A site made mostly of β-strands poses a particular chemical problem: a binder must cover exposed nonpolar side chains while satisfying the polar side chains and backbone groups between them. The site on human KIAA0992 protein was of this kind, mixing isoleucine and phenylalanine with serine, threonine, glutamine and a few charged residues.

The target sequence was: GSSGSSGFRPHFLQAPGDLTVQEGKLCRMDCKVSGLPTPDLSWQLDGKPVRPDSAHKMLVRENGVHSLIIEPVTSRDAGIYTCIATNRAGQNSFSLELVVAAKESGPSSG

The starting binder was this nanobody: QVQLVESGGGLVQPGRSLRLSCAASGYSIKYRPLAWYRQAPGKQRELVASILSNVPPEYADSVKGRFTISRDNGKNTVYLQMNSLKPEDTAVYYCNVNSPKYWGQGTQVTVSS

Co-folded model of the target and the binder:
Amino acid sequence: GSSGSSGFRPHFLQAPGDLTVQEGKLCRMDCKVSGLPTPDLSWQLDGKPVRPDSAHKMLVRENGVHSLIIEPVTSRDAGIYTCIATNRAGQNSFSLELVVAAKESGPSSG
Amino acid sequence: QVQLVESGGGLVQPGRSLRLSCAASGYSIKYRPLAWYRQAPGKQRELVASILSNVPPEYADSVKGRFTISRDNGKNTVYLQMNSLKPEDTAVYYCNVNSPKYWGQGTQVTVSS
Repeated sequence: GSSGSSGFRPHFLQAPGDLTVQEGKLCRMDCKVSGLPTPDLSWQLDGKPVRPDSAHKMLVRENGVHSLIIEPVTSRDAGIYTCIATNRAGQNSFSLELVVAAKESGPSSG
Repeated sequence: QVQLVESGGGLVQPGRSLRLSCAASGYSIKYRPLAWYRQAPGKQRELVASILSNVPPEYADSVKGRFTISRDNGKNTVYLQMNSLKPEDTAVYYCNVNSPKYWGQGTQVTVSS
């Protein structure tokens, strides 16, 4: 006989809204997702995968919380981020827009 | 304020087609994940179709090959083309933009002789 276990597609319980972050600062995008089996998450910027590197870190925390941390934020980080959660029962996603504000550094002589 | 307004529902005979529309205002659907859900009386709400960024649309097995989800970013509108309708498709259909954020009020689709 089968185990009778059932899963369910990912559901985002919490997701960030659109953000404005000053260039050079830290941007943190936290979400909370449920799903059985535990979903795998990936992040895209304007349809391209965001790959981990020294400025882009992806953290898996307790209780279904996931984070994308960007430090330092540059103008190339601006755009539409999509977080995609996938398990064998299906997938789900959310998106947010990151606007990167220029540093305010006018000339001191001005 | 963000509004999602569904339209296009109604009473149709089996085998016919309907196109549902979901017009968004106050919020751009461009690049946002989109979905249609449905809920029949006494049943749980279920996913019907979704567009997730940069992947092909996904469909519930019960509608695959008959329903098509699409978007028109210029009109800020999500569509669900429903062909070869069956009595089992009778439900209130809900538009969803950027789960878990925005939901429409629902539009009734009734398929009966």

All structures and binding effects described here were predicted by computation, and none was measured. Residues are numbered sequentially along each chain, not by an antibody scheme, and all substitutions were in the binder.

Asn98Gln + Ser99Asp, both in CDR3, ranked far worse than the starting design. Asn98 had hydrogen-bonded to both the backbone and side chain of target Ser95, while Ser99 had only grazed target Ser93 and Phe94. The variant could not be placed reliably. A longer amide may have overshot those hydrogen bonds, though the new charge could also have been responsible.

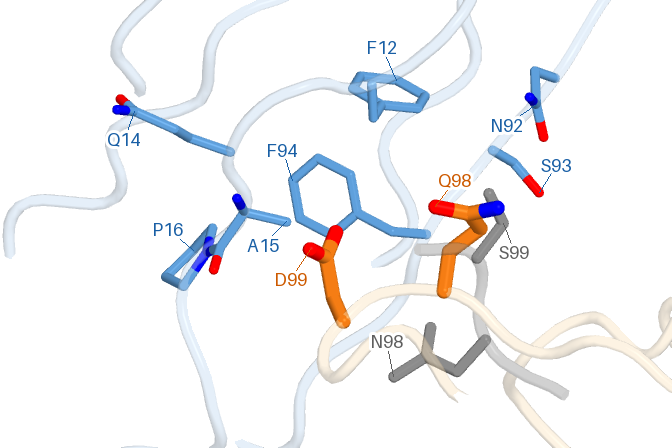
Asn98Gln + Ser99Asp is overlaid on the earlier pose near target Asn92, Ser93 and Phe94, with old side chains gray, new ones orange and target residues blue. Each close-up shows one of several predicted models, with close polar atoms joined by dashes; only those that persist from model to model count as bonds in the text.

Predicted binding was also much weaker with Glu58His + Asn98Leu. In CDR2, Glu58 had rested against target Gln91. No dependable pose emerged, but leucine cannot form side-chain hydrogen bonds, so losing the Asn98 amide beside target Ser95 was a plausible cause.

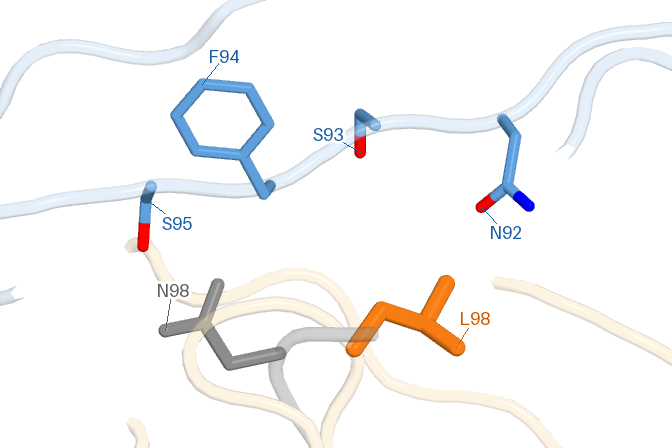
Asn98Leu is overlaid on the earlier pose beside target Asn92 to Ser95.

The CDR1 pair Tyr31Ile + Arg32Asp was computed to be highly unfavorable. Tyr31 had lain against target Ile80, and Arg32 had hydrogen-bonded to target Ser95. The variant's position was uncertain. Removing the ring and reversing a charge near target Glu97 could each have contributed.

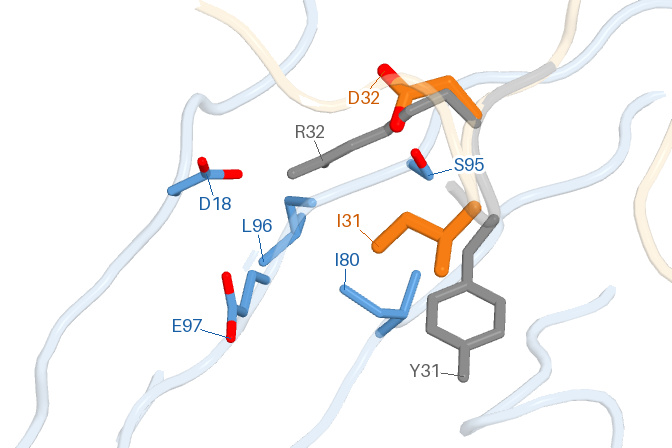
Tyr31Ile + Arg32Asp is overlaid on the earlier pose near target Ile80, Ser95 and Glu97.

Leu52Ile + Pro100Asn ranked better and became the current lead. In CDR2, Leu52 had lain along target Gln91, Asn92 and Ser93. Ile52 kept the Ser93 contact and reached target Ile84, probably a better partner for a branched hydrocarbon. Neither residue at CDR3 position 100 made a lasting contact, although neighboring Ser99 now leaned on target Phe94, so either substitution could have helped.

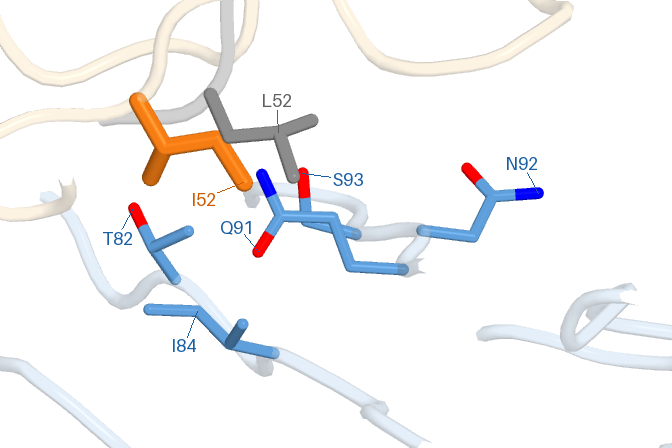
Leu52Ile is shown with target Ile84, Gln91, Asn92 and Ser93.

Against this lead, Ile52Ser + Ser53Arg ranked far lower. Ile52 had covered target Ile84 and Ser93, while Ser53 had sat at the fringe of target Gln44 and Gly47. With no reliable pose, the likely explanations were lost nonpolar contact at 52 and too much bulk at 53.

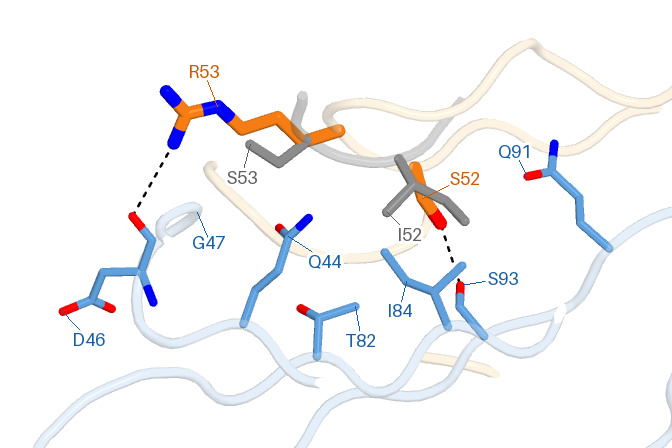
Ile52Ser + Ser53Arg is shown with target Gln44, Gly47, Ile84 and Ser93.

Pro33Leu, alone in CDR1, was predicted to be helpful and was carried forward. Proline had contacted target Ser93 and Phe94, whereas leucine contacted Asn92 and Ser93, and binder Arg32 stopped packing against target Ser95. This exchange did not clearly explain the gain.

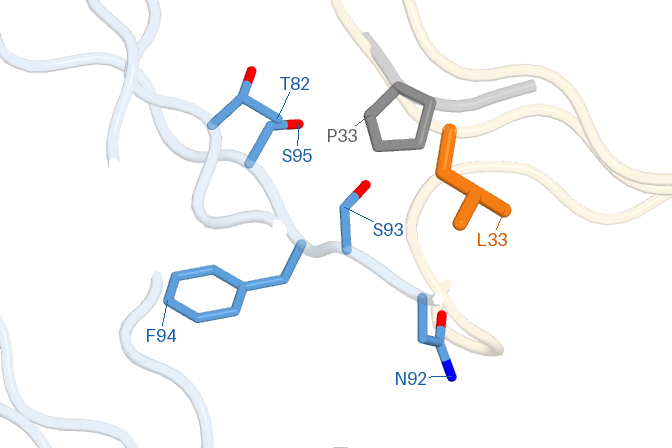
Pro33Leu is shown with target Thr82 and Asn92 to Ser95.

Tyr27Ser + Leu33Ile + Pro56Glu made predicted binding much weaker. In the current lead, CDR1 Tyr27 had brushed target Ser95, Leu33 had covered target Asn92 and Ser93, and the backbone of CDR2 Pro56 had hydrogen-bonded to target Gln91. The new pose was unresolved. Branching nearer the backbone at 33, or losing proline's rigidity at 56, may have disturbed the fit.

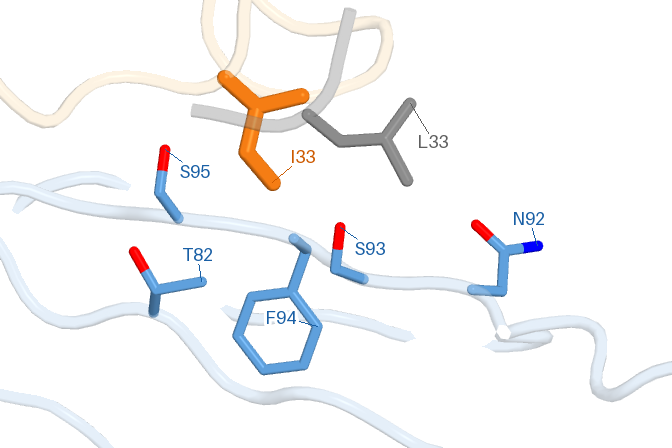
Leu33Ile is shown beside target Asn92, Ser93 and Phe94.

Leu33Asp + Ser53Arg ranked far worse, with no trustworthy placement. It put a carboxylate where leucine had met target Asn92 and Ser93, and a long cation where serine had skimmed target Gln44. Stripping water from either charge could have been costly.

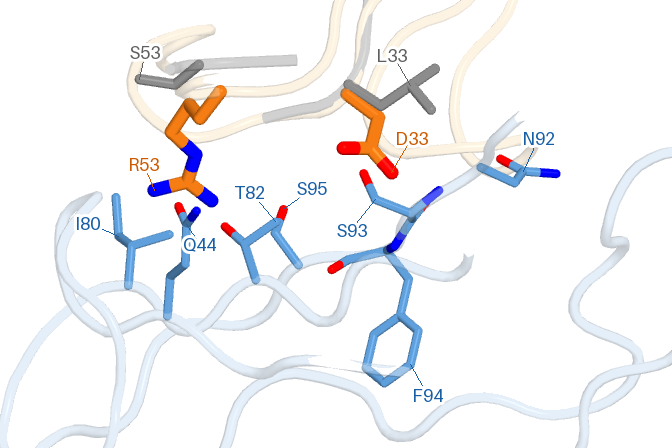
Leu33Asp + Ser53Arg is overlaid on the earlier pose near target Gln44, Asn92 and Ser93.

Tyr27Trp + Leu33Asn was predicted to be very harmful. It enlarged a ring at the margin of target Ser95 and placed a polar amide where leucine had met target Asn92 and Ser93. No settled pose resulted. Asparagine is close to leucine in size, which suggested that polarity mattered at 33, although the tryptophan could not be excluded as the cause.

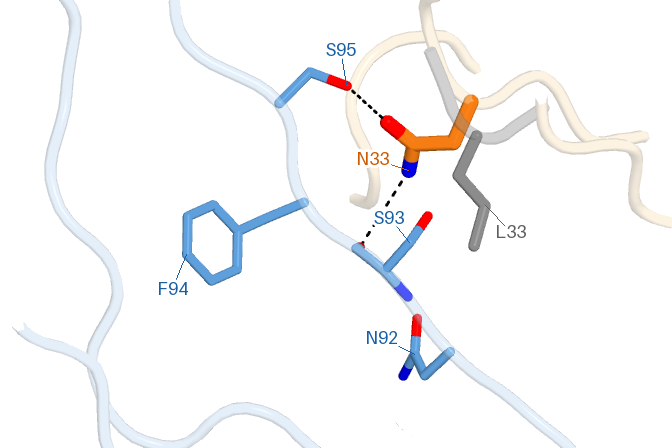
Leu33Asn is shown against target Asn92 to Ser95.

Tyr31Glu + Leu33His + Asn54Leu ranked much lower and could not be positioned with confidence. Tyr31 had spanned target Asp46, Gly47 and Ile80, with a backbone hydrogen bond to target Thr82, and CDR2 Asn54 had bonded to the backbone of target Gly47. Glutamate may have been repelled by Asp46, while Leu54 lacked the bonding amide and His33 brought a polar ring.

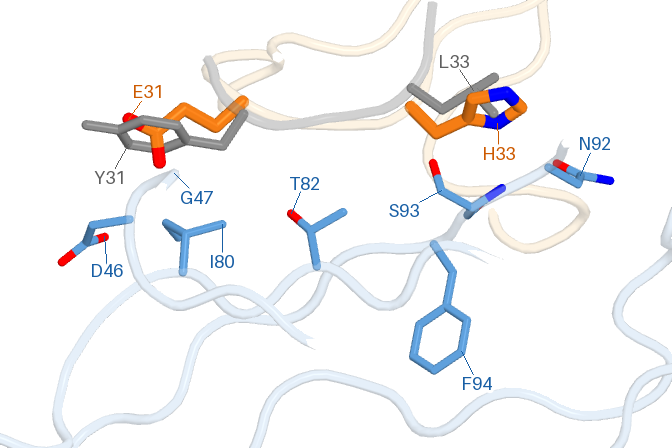
Tyr31Glu + Leu33His is shown with target Asp46, Gly47, Ile80 and Ser93.

For Tyr31Ile + Pro57Leu, predicted binding was far weaker, and the pose was again undetermined. Isoleucine probably could not match the flat ring's reach from target Asp46 to Ile80. Pro57 had made only glancing contact with target Gln91, but it may have helped shape CDR2.

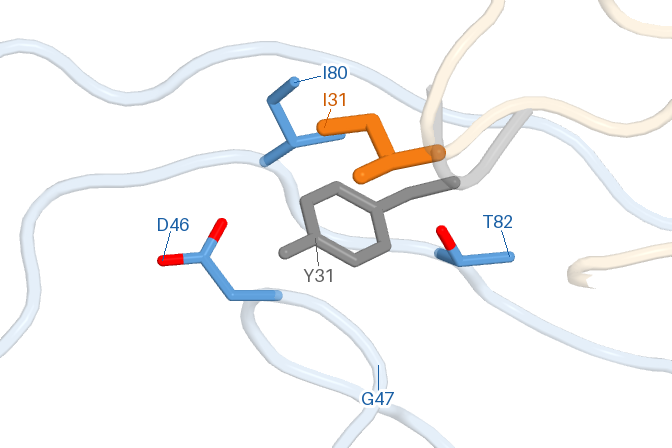
Tyr31Ile is overlaid on the earlier pose near target Asp46, Gly47, Ile80 and Thr82.

Leu33Phe + Ser50Met + Glu58Asp was computed to be strongly unfavorable. Glu58 had lain against target Gly90 and Gln91 and bonded to the Gln91 backbone, which the shorter aspartate might not reach. Larger side chains at 33 and at CDR2 position 50, which had just reached target Gln91, may have crowded the same strand. No reliable pose was available to separate these ideas.

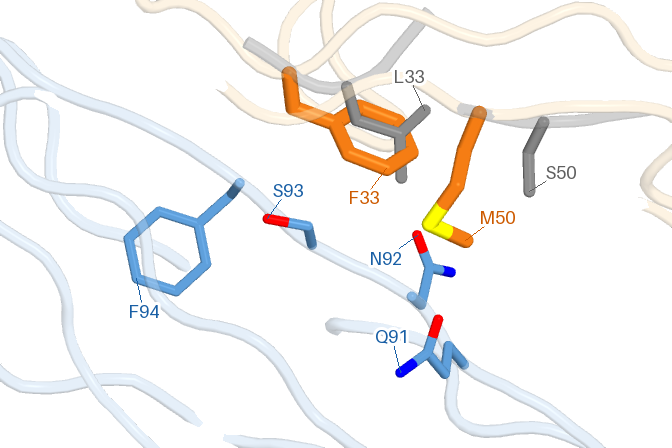
Leu33Phe + Ser50Met is shown along target Gln91 to Phe94.

Tyr27Asn + Tyr31Phe ranked far worse. Phe31 kept the tyrosine's contacts with target Asp46, Gly47, Ile80 and Thr82, while position 27 traded a faint contact with target Ser95 for one with Glu97. The pose shifted, however. Binder Arg32 exchanged its hydrogen bond to target Ser95 for a salt bridge with Glu97, Leu33 left target Asn92, and framework Leu47 left target Arg9. New contacts, from the Leu33 backbone to target Ser95 and from Ile52 to target Thr82, apparently did not compensate.

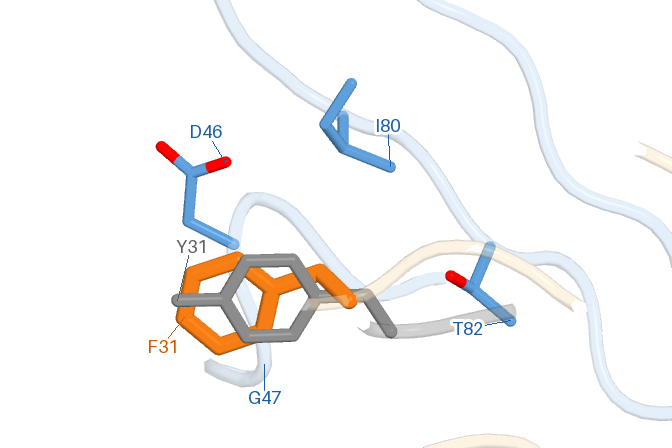
Tyr31Phe is shown with target Asp46, Gly47, Ile80 and Thr82.

Leu33Pro + Ser53Thr + Ser99Gly ranked higher and became the current lead. The restored proline touched target Thr82, Ser93, Phe94 and Ser95. Thr53 made a backbone hydrogen bond to target Gln44 and rested on Gly47, which binder Tyr31 no longer covered. Gly99 gave up serine's hydrogen bonds to target Asn92 and Ser93 and its contact with Phe94, while binder Arg32 switched from target Ser95 to a salt bridge with Glu97. Since leucine had earlier outranked proline, the preference at 33 may have depended on the accompanying substitutions, or their benefit may have outweighed its cost.

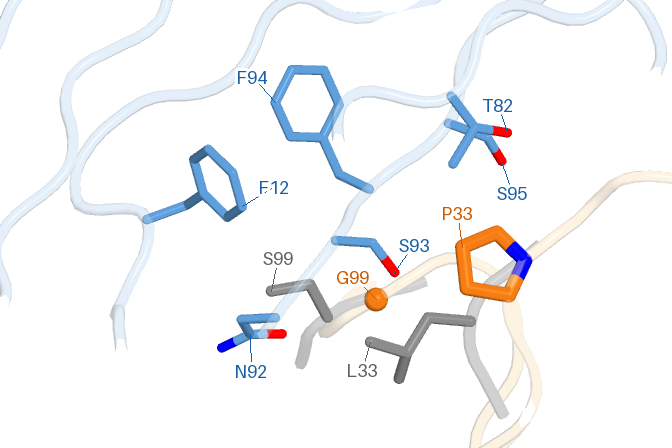
Leu33Pro + Ser99Gly is shown with target Thr82 and Asn92 to Ser95.

Arg32Lys + Thr53Ile + Pro56Asp gave much weaker predicted binding. Lys32 contacted target Ile80 and Ser95 but lacked the Glu97 salt bridge, suggesting that charge alone could not replace arginine's reach and geometry. Ile53 kept the backbone bond to target Gln44 but lost Gly47, and position 56 remained marginal. Binder Pro33 also withdrew from target Thr82 and Ser95, and Asn98 lost a hydrogen bond to that serine.

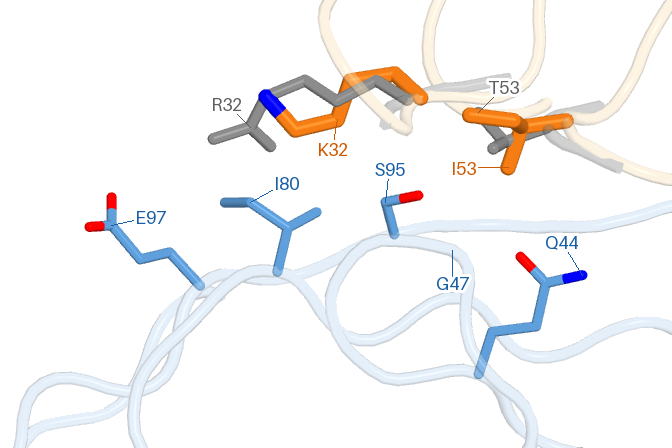
Arg32Lys + Thr53Ile is shown with target Gln44, Gly47, Ile80, Ser95 and Glu97.

The single reversion Thr53Ser ranked worse. Serine retained the backbone bond to target Gln44 but no longer reached Gly47, and a regained hydrogen bond from binder Arg32 to target Ser95 did not offset the loss. This isolated a benefit of threonine's methyl group, probably through closer contact with the target loop.

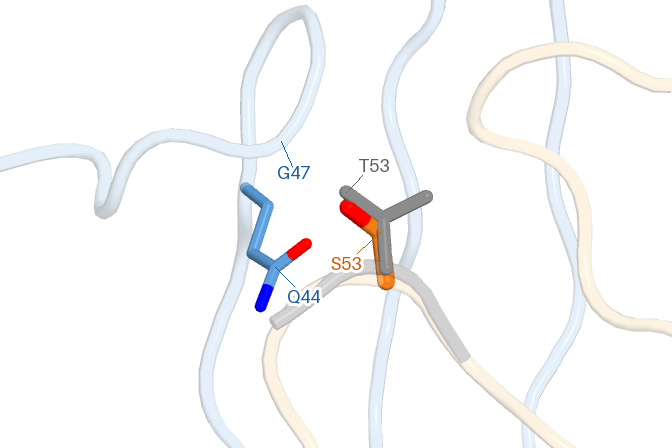
Thr53Ser is shown with target Gln44 and Gly47.

Tyr31Phe + Pro33Leu + Asn98Arg was predicted to be severely harmful and yielded no dependable pose. Arginine probably could not reproduce the short amide's paired bonds to target Ser95. The variant also removed the hydroxyl from the ring beside target Asp46 and replaced proline's broad strand contact, so no single cause could be assigned.

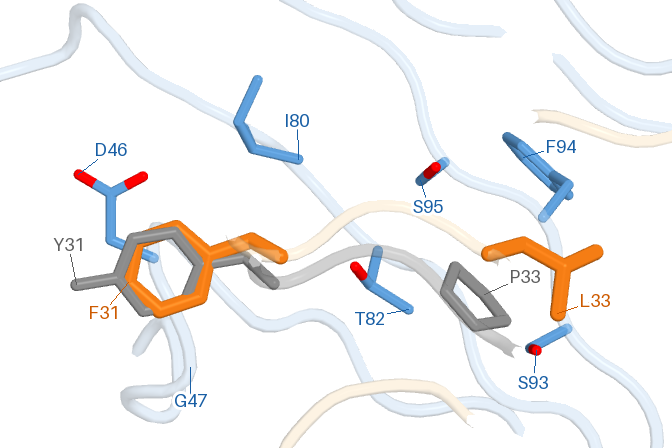
Tyr31Phe + Pro33Leu is shown with target Asp46, Ile80, Thr82 and Ser93 to Ser95.

The best design carried Leu52Ile + Ser53Thr + Ser99Gly + Pro100Asn, with position 33 back at proline. It ranked far better than the starting nanobody, and its interface was predicted with confidence.

Its sequence was: QVQLVESGGGLVQPGRSLRLSCAASGYSIKYRPLAWYRQAPGKQRELVASIITNVPPEYADSVKGRFTISRDNGKNTVYLQMNSLKPEDTAVYYCNVNGNKYWGQGTQVTVSS

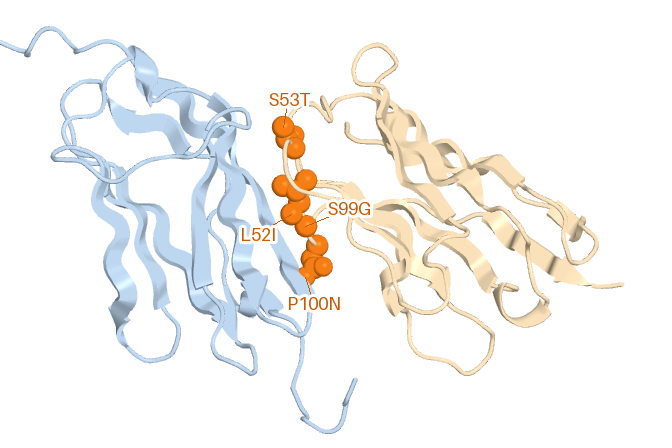
The whole final complex is shown with the target pale blue, the binder pale orange and the side chains that differ from the start as orange spheres.

Overall, the predictions favored compact side chains against the target's strands, flanked by precisely placed polar groups. In CDR1, that meant Tyr31 over target Asp46 and Ile80, Arg32 reaching target Glu97, and proline or, in an earlier setting, leucine at 33 over target Ser93. In CDR2, they favored nonpolar Ile52 against target Ile84, small, branched Thr53 and hydrogen-bonding Asn54 at target Gly47, and Glu58 beside target Gly90. Asn98 supplied two hydrogen bonds to target Ser95, and framework Leu47 rested on target Arg9. The predictions disfavored replacing Tyr31, Arg32 or Asn98, putting polar or aromatic residues or isoleucine at 33, and putting arginine or isoleucine at 53, although each of these warnings came from variants with several substitutions.